Student: The target is the RNA polymerase sigma factor 70 region 4 type 2 domain-containing protein from Kribbella.
Target sequence: MDDPRADIATLYRQTWPRLIGVLVSIGASRVDAELIAQEAYAKLFGRWDAICRFEDPEAWVRGVAVRTVVGRLGRRQVVARALARLNGGAPRRGPAGDVAGALAGMTPEQRAVVVLHEVMELPVDQIAVDLELPIGGVNARLARAWRALGLVHEDA
Starting binder sequence: MSEEEDKEIEKELEEEYKELLKSYGEIMKIYKKIEKLKDSGDDSDEKKEEIEKLEKEFREKSEKFRERLAKFLDKYAEFVRRKRARRRRRR

In silico complex, binder last:
């Protein structure tokens, strides 16, 4: 049985492309995604003695990176809305049946939940751990995202 | 393998880590230039070309950083294996 601590380089090489794909899918630019991923792995490296014993060290580093992207995009969205008000307009959402418009209308948290659930196929309880949300918070974001995409019956 | 050899390897790892920090600092400077240009709201062709040039430089330095980091991690993993093997064989 090999010592998991000896496999940190393997983890880094194998999980890097997958993590970049997740962060870009949530809405990070490629430049932001690479920066944020490297910072997440730096945190992993400093804690590797403890984290290598986890069942899924990739989940740990993914959680750090996704939370960082969500926080950063959220702050940019607030600033963009404030600037739009000063310039005499508010950002508009696309039509409800338009996927591109619906995705643009989602908050970064909603996009993160959708990407982790639909693309990474993670169960809700893992997404809750990744995002540091209660399970009800994950389900609420999924339901709102699905309504925005027109994928569920109208509740009214 | 002696404890003196372990100390030499640890010192090499520390020096490589310092070089990684310097390389990362260069990447962060480029990133901040890109961020500042994007925040200006100026979408002229000249600004777009400058951003594209900086983004190319960022990607090149980031790729080199990743290669250096992967080599550092290989050394670290080998060091950990050697220390564990020695502990198992100590009698």
């Amino acid at each position: 049985m090999d010592d998991p601590r000896a496999d940190i380089a393997t983890l880094y090489r194998q999980t890097w492309p997958r993590l970049i794909g997740v962060l870009v899918s949530i809405g990070a630019s490629r430049v932001d995604a690479e920066l944020i991923a490297q910072e997440a792995y730096a945190k992993l490296f400093g804690r590797w003695d403890a984290i290598c014993r986890f069942e899924d060290p990739e989940a740990w580093v993914r959680g750090v990176a996704v939370r960082t992207v969500v926080g950063r995009l959220g702050r940019r969205q607030v600033v963009a809305r404030a600037l739009a008000r000063l310039n005499g307009g508010a950002p508009r959402r696309g039509p409800a049946g338009d996927v591109a418009g619906a995705l643009a209308g989602m908050t970064p948290e909603q996009r993160a939940v959708v990407v982790l659930h639909e693309v990474m196929e993670l169960p809700v309880d893992q997404i809750a751990v990744d995002l540091e949300l209660p399970i009800g918070g994950v389900n609420a974001r999924l339901a709102r995202a699905w309504r925005a995409l027109g994928l569920v019956h109208e509740d009214a | 393998m002696s404890e003196e050899e372990d100390k030499e390897i640890e010192k090499e790892l520390e020096e490589e880590y310092k070089e990684l920090l310097k390389s990362y600092g260069e990447i962060m400077k480029i990133y901040k230039k890109i961020e500042k240009l994007k925040d200006s709201g100026d979408d002229s062709d000249e600004k777009k070309e400058e951003i594209e040039k900086l983004e190319k430089e960022f990607r090149e330095k980031s790729e080199k950083f990743r290669e250096r980091l992967a080599k550092f991690l290989d050394k670290y993993a080998e060091f950990v294996r050697r220390k564990r093997a020695r502990r198992r064989r100590r009698r």
The structures here are computer predictions, and every outcome is a score computed from them at the binding interface, not a laboratory measurement. Trial 1 is R84K, one positive side chain for another near the end of the binder's second helix. How does it do?

Tutor: It is predicted to be neutral, so the working design keeps R84. In the starting model, R84 sits close to the target's R5, and two positive charges repel. K84 has no steady contact with the target. Lysine still carries the positive charge, which may be why so little changes.

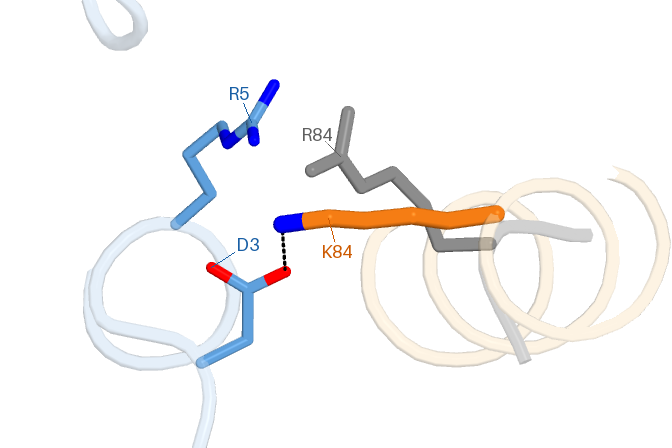
R84K, with the old side chain in gray, the new one in orange and the target's D3 and R5 in blue; the old binder is laid onto the new pose. The close-ups each come from a single predicted structure, whose polar contacts are dashed; the description keeps to bonds found in a majority of the models.

Student: Trial 2 is A77Y, also in the second helix. What happens when a very small side chain becomes a large aromatic one?

Tutor: The swap is predicted to be strongly damaging, and A77 stays. Alanine rests against the target's A6 in the working design. With tyrosine, the model no longer places the binder reliably, so there are no new contacts to interpret. The likely problem is size: a small residue meeting a small residue suggests little spare room.

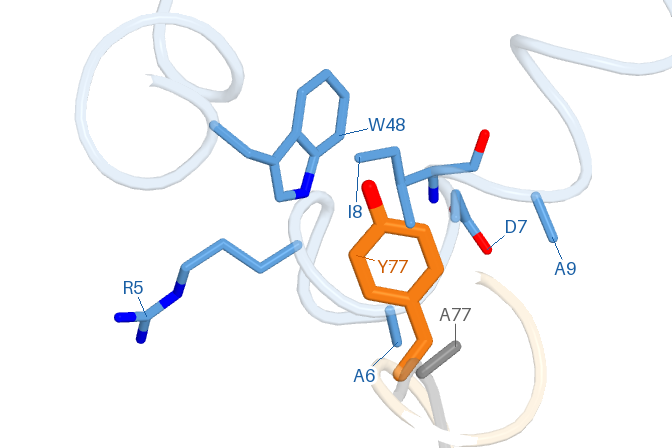
A77Y laid onto the earlier design's pose, with the target's R5, A6, D7, I8, A9 and W48.

Student: Trial 3 is F65T, earlier in the second helix. Does threonine do the job of phenylalanine?

Tutor: It comes out behind in the prediction, so F65 remains. The phenylalanine lies against the target's Q38, while the threonine version has no trustworthy pose. Threonine is much smaller and has no ring, so it probably covers less of the target's surface.

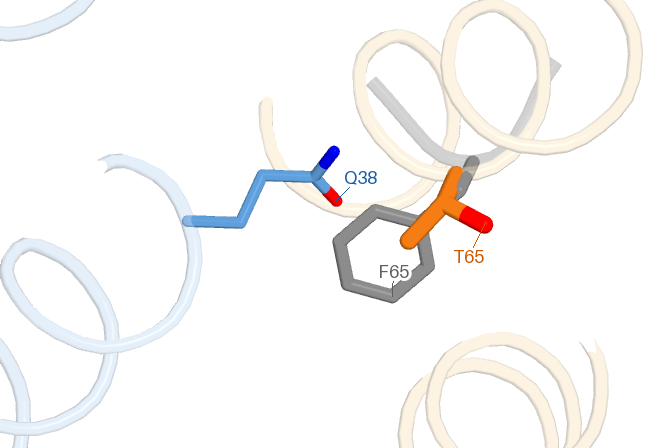
F65T beside the target's Q38.

Student: Trial 4 moves to the binder's last residue with R91Q, which removes a positive charge. Does that matter?

Tutor: Hardly: the swap is predicted to be tolerated, with no real gain or loss, and R91 is retained. This residue is in a loop at the chain's end, and neither arginine nor glutamine makes a steady contact with the target. A side chain that far from the interface probably has little influence on it.

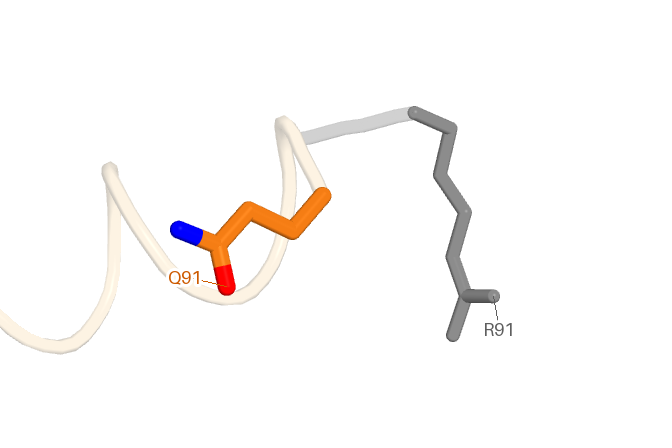
R91Q, with the old binder laid onto the new pose and no target residue close enough to be drawn.

Student: Trial 5 returns to position 65 with F65H. Histidine is more polar than phenylalanine but still has a ring. Is that enough?

Tutor: Just about. The swap is predicted to be neutral, and the working design keeps F65. H65 makes only slight contact with the target's Q38, where phenylalanine packs properly. Set beside the threonine result, this suggests that a flat ring is useful here, though not that histidine improves on phenylalanine.

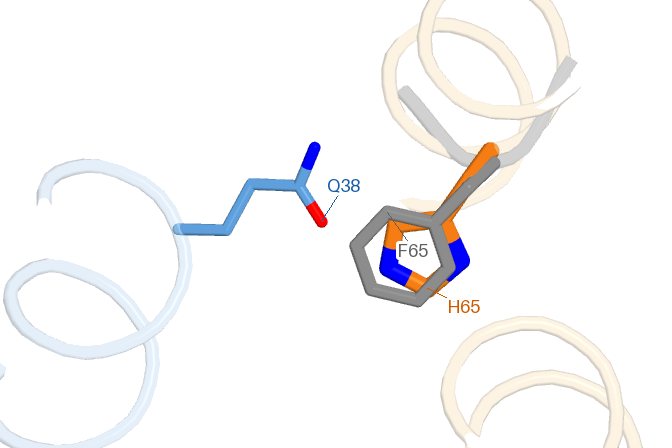
F65H beside the target's Q38.

Student: Trial 6 is L73V, further along the second helix. It trims one greasy side chain to a slightly smaller one. What is the effect?

Tutor: This one is predicted to bind worse, so L73 stays. Leucine reaches into a cluster formed by the target's I8, A9, Y12 and F45. The valine variant gives no dependable pose. Valine is hydrophobic too, but it is shorter, and it may fill that cluster less completely.

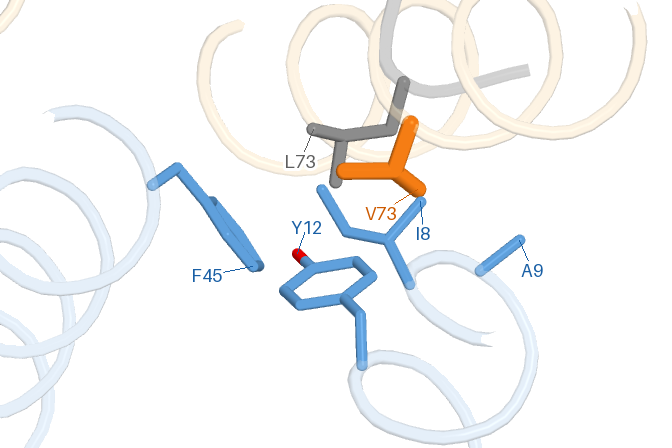
L73V among the target's I8, A9, Y12 and F45.

Student: Trial 7 is Y76W, an exchange of one large aromatic residue for another in the second helix. How does it fare?

Tutor: It is predicted to be strongly deleterious, and Y76 is kept. The contacts do not explain this: Y76 has no steady partner on the target in the starting model, and the tryptophan version cannot be placed with confidence.

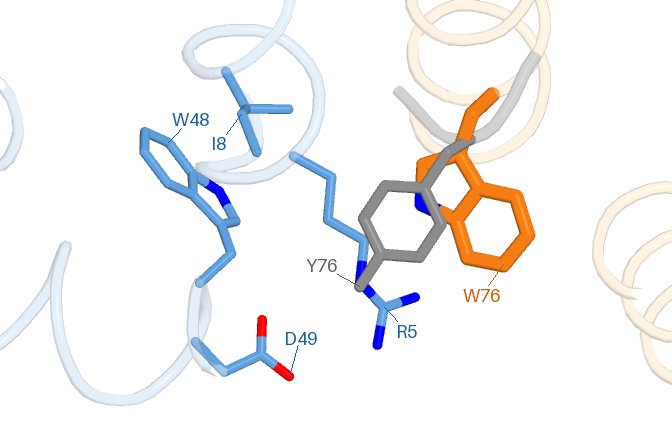
Y76W near the target's R5, I8, W48 and D49.

Student: Trial 8 tries Y76I at the same position, replacing the ring with a branched aliphatic side chain. Is the prediction any different?

Tutor: No, this swap also falls far behind, and Y76 remains. Again the model settles on no reliable pose, and the contacts offer no clear cause. Tryptophan and isoleucine both lack tyrosine's hydroxyl group, so that group may matter, but this is only a guess.

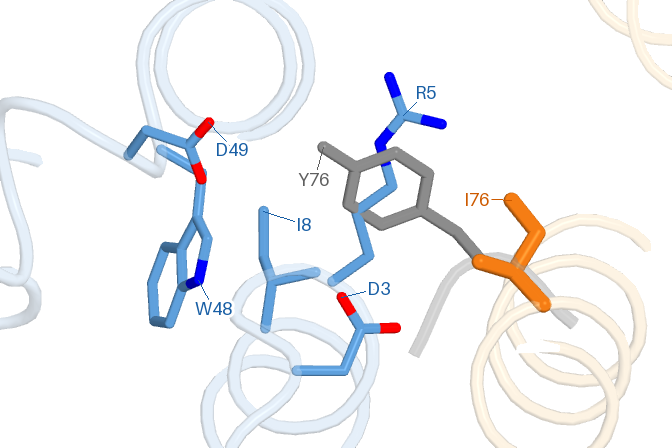
Y76I near the target's D3, R5, I8, W48 and D49.

Student: Trial 9 is R66H, in the middle of the second helix. Can histidine stand in for arginine?

Tutor: The prediction says it is damaging, so R66 stays. Arginine does two things in the working design: it lies against the target's W16 and forms a salt bridge with the target's E34. The histidine variant has no pose firm enough to show what replaces them. Histidine is shorter and mostly uncharged at neutral pH, so the attraction to E34 is probably weakened.

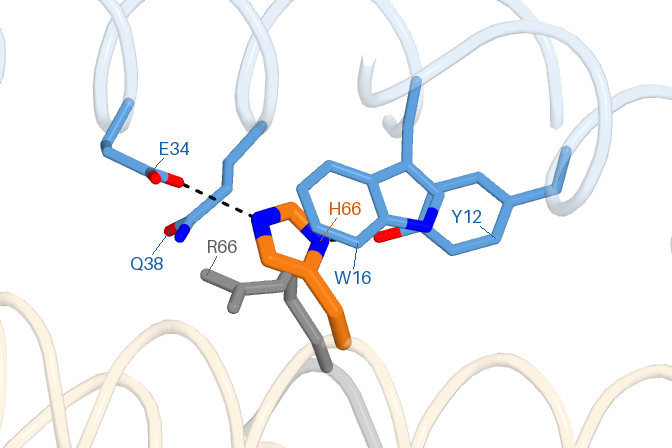
R66H near the target's Y12, W16, E34 and Q38.

Student: Trial 10 is F58Y, near the start of the second helix. It adds just one hydroxyl group. Does the interface accept it?

Tutor: Not according to the model: F58Y comes out behind, and F58 is retained. The phenylalanine packs against the target's V31, a purely hydrophobic side chain. Placement of the tyrosine version is uncertain, but a polar hydroxyl may be poorly suited to such greasy surroundings.

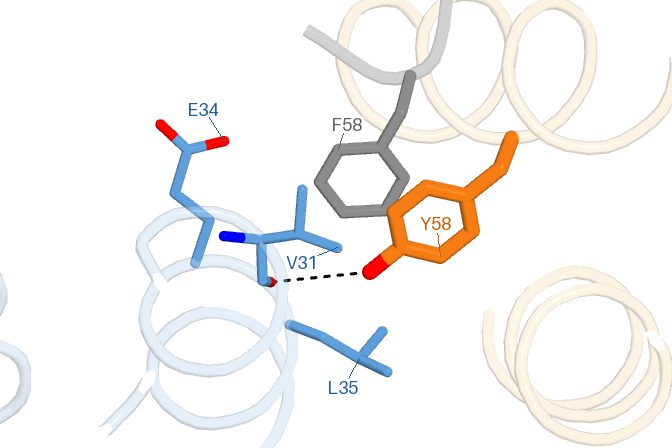
F58Y near the target's V31, E34 and L35.

Student: Trial 11 goes back to position 73 with L73R, which brings in length and a positive charge. What does that do?

Tutor: It is predicted to be severely damaging, and L73 holds its place. The leucine's neighbors on the target, I8, A9, Y12 and F45, are largely hydrophobic. The arginine version loses any well-defined pose, plausibly because a charged group is costly to bury there. Valine also falls behind at this position, though by less, so leucine's size and its greasy character both seem to count.

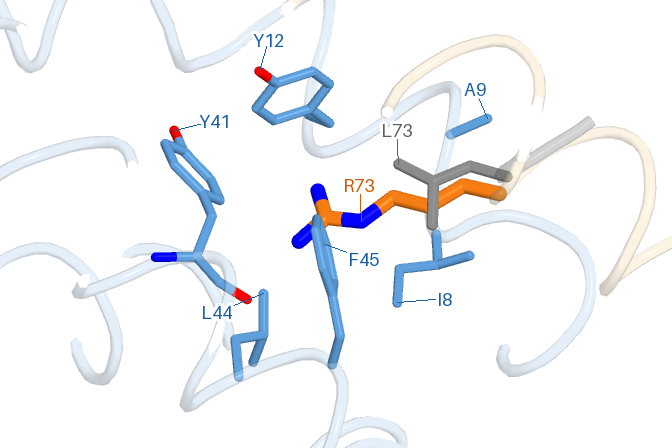
L73R laid onto the earlier design's pose, with the target's I8, A9, Y12, Y41, L44 and F45.

Student: Trial 12 is D74F, right next door. It trades a negative charge for an aromatic ring. Is that a good exchange?

Tutor: It is predicted to bind far worse, so D74 stays. Aspartate forms a salt bridge with the target's R13. Phenylalanine has no charge to offer that arginine, and the variant has no clear pose. Losing the charge pair is the most likely reason.

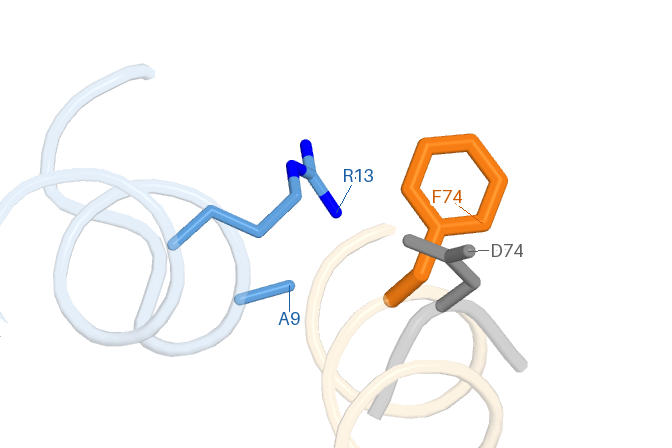
D74F near the target's A9 and R13.

Student: Trial 13 is R84N, at the position from the first trial. This time the positive charge goes and a short polar side chain comes in. Does that change the result?

Tutor: Yes, it is predicted to be beneficial, and N84 enters the working design. R84 sits close to the like-charged R5 of the target, whereas N84 forms a hydrogen bond with the target's D3. Removing the repulsion and gaining a polar partner probably both help. Lysine keeps the charge, which fits its neutral result.

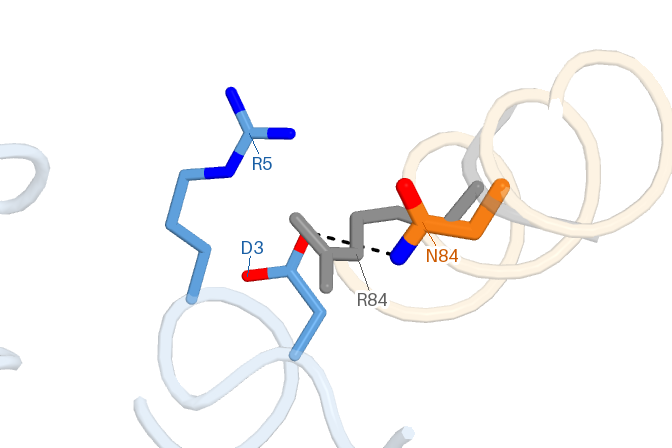
R84N near the target's D3 and R5.

Student: Trial 14 adds M28R to the design carrying N84. This is in the first helix, where a flexible hydrophobic residue becomes a charged one. Does it pay off?

Tutor: It comes out ahead in the prediction, and R28 is carried forward with N84. Methionine packs on the target's L35, while arginine makes a salt bridge with the target's E39. With a negative charge within reach, the charge pair seems to be worth more than the hydrophobic contact it replaces.

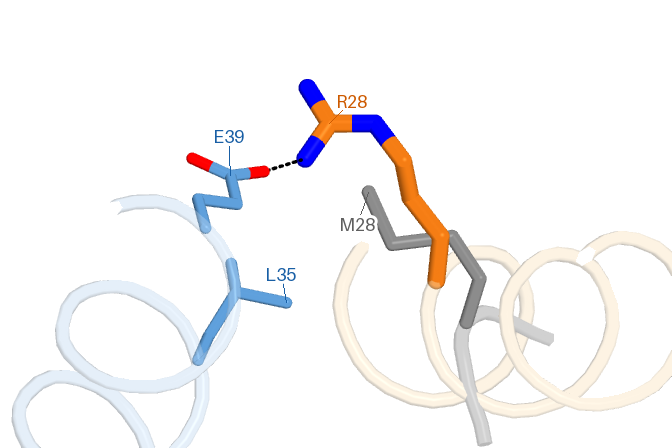
M28R near the target's L35 and E39.

Student: Trial 15 is L69F, on top of R28 and N84. It puts a larger, aromatic side chain in the second helix. Is there space for it?

Tutor: There seems to be, as the swap is predicted to be advantageous, and F69 joins the working design. Both leucine and phenylalanine pack on the target's Y12, but the ring offers a broader surface. Other contacts shift as well. The binder's Y17 now meets the target's F45, Y24 reaches Q38, and A70 touches Y12, while Y24 gives up its hydrogen bond to E39 and A77 its contact with A6. On balance the trade looks favorable, though no single contact can be credited.

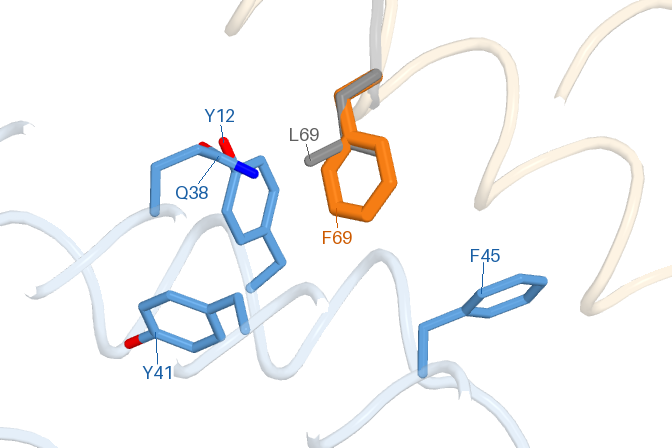
L69F near the target's Y12, Q38, Y41 and F45.

Student: Trial 16 is S62P, made in the design with R28, F69 and N84. Serine 62 is inside the second helix. How does proline do there?

Tutor: S62P is predicted to be deleterious, so S62 stays. Serine and proline alike make only marginal contact with the target's E34, so the direct contact does not explain the loss. Changes elsewhere may: the binder's R81 loses its salt bridge with the target's D7, and R28 ends up near the like-charged R72. Proline also fits poorly inside helices, which could disturb the binder itself.

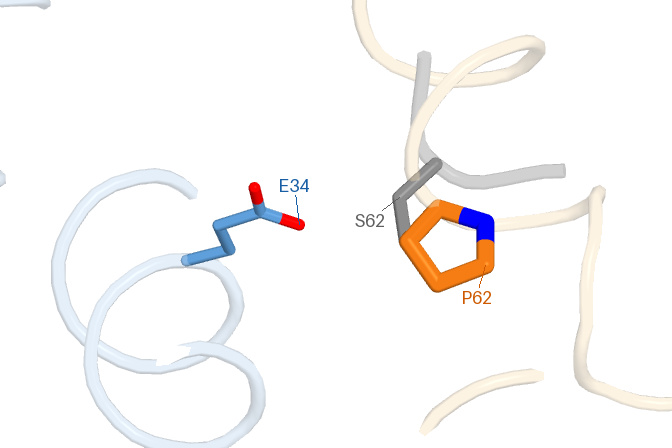
S62P near the target's E34.

Student: So which design is the overall best?

Tutor: It is the working design from trial 15, the starting binder with M28R/L69F/R84N. It is predicted to bind far better than the start, with a confidently modelled interface.
Final binder sequence: MSEEEDKEIEKELEEEYKELLKSYGEIRKIYKKIEKLKDSGDDSDEKKEEIEKLEKEFREKSEKFRERFAKFLDKYAEFVRRKNARRRRRR

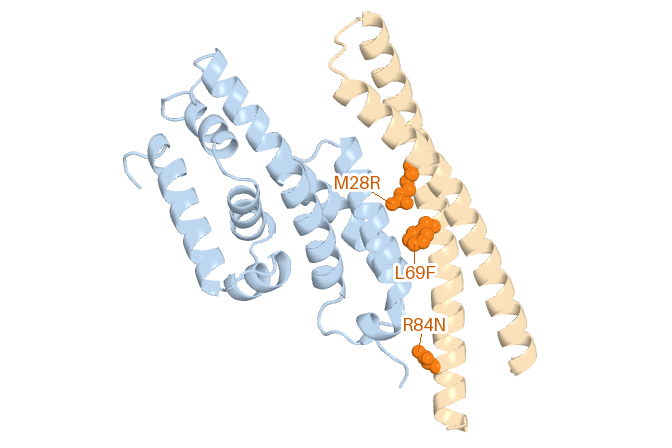
The whole final complex, with the target in pale blue, the binder in pale orange and the side chains that differ from the start as orange spheres.

Student: What, then, does this target want from a binder?

Tutor: The predictions favor a hydrophobic core with well-matched charges around it. At the core, position 73 wants leucine, set among the target's I8, A9, Y12 and F45; shortening it or charging it is predicted to hurt. Position 69 favors phenylalanine against Y12. Position 58 prefers phenylalanine to tyrosine beside V31, and position 65 wants a ring near Q38, with histidine tolerated but threonine not.

Around that core, charges should face their opposites: D74 toward R13, and R28 toward E39. R66 is better kept than changed to histidine, though in the final model it holds W16 and no longer shows its salt bridge with E34. Near R5, the binder does better with a neutral, polar N84 than with a positive charge.

Y76 deserves caution. Both replacements are predicted to do great harm, and in the final model it packs on F45 and W48 and hydrogen-bonds to D49, although the starting model showed no such steady contacts. Things to avoid are bulk at A77, proline at position 62, and charge in the pocket around L73. Y31 has many contacts, with V31, D32, L35 and R72, but no trial changes it, so its importance is only an expectation.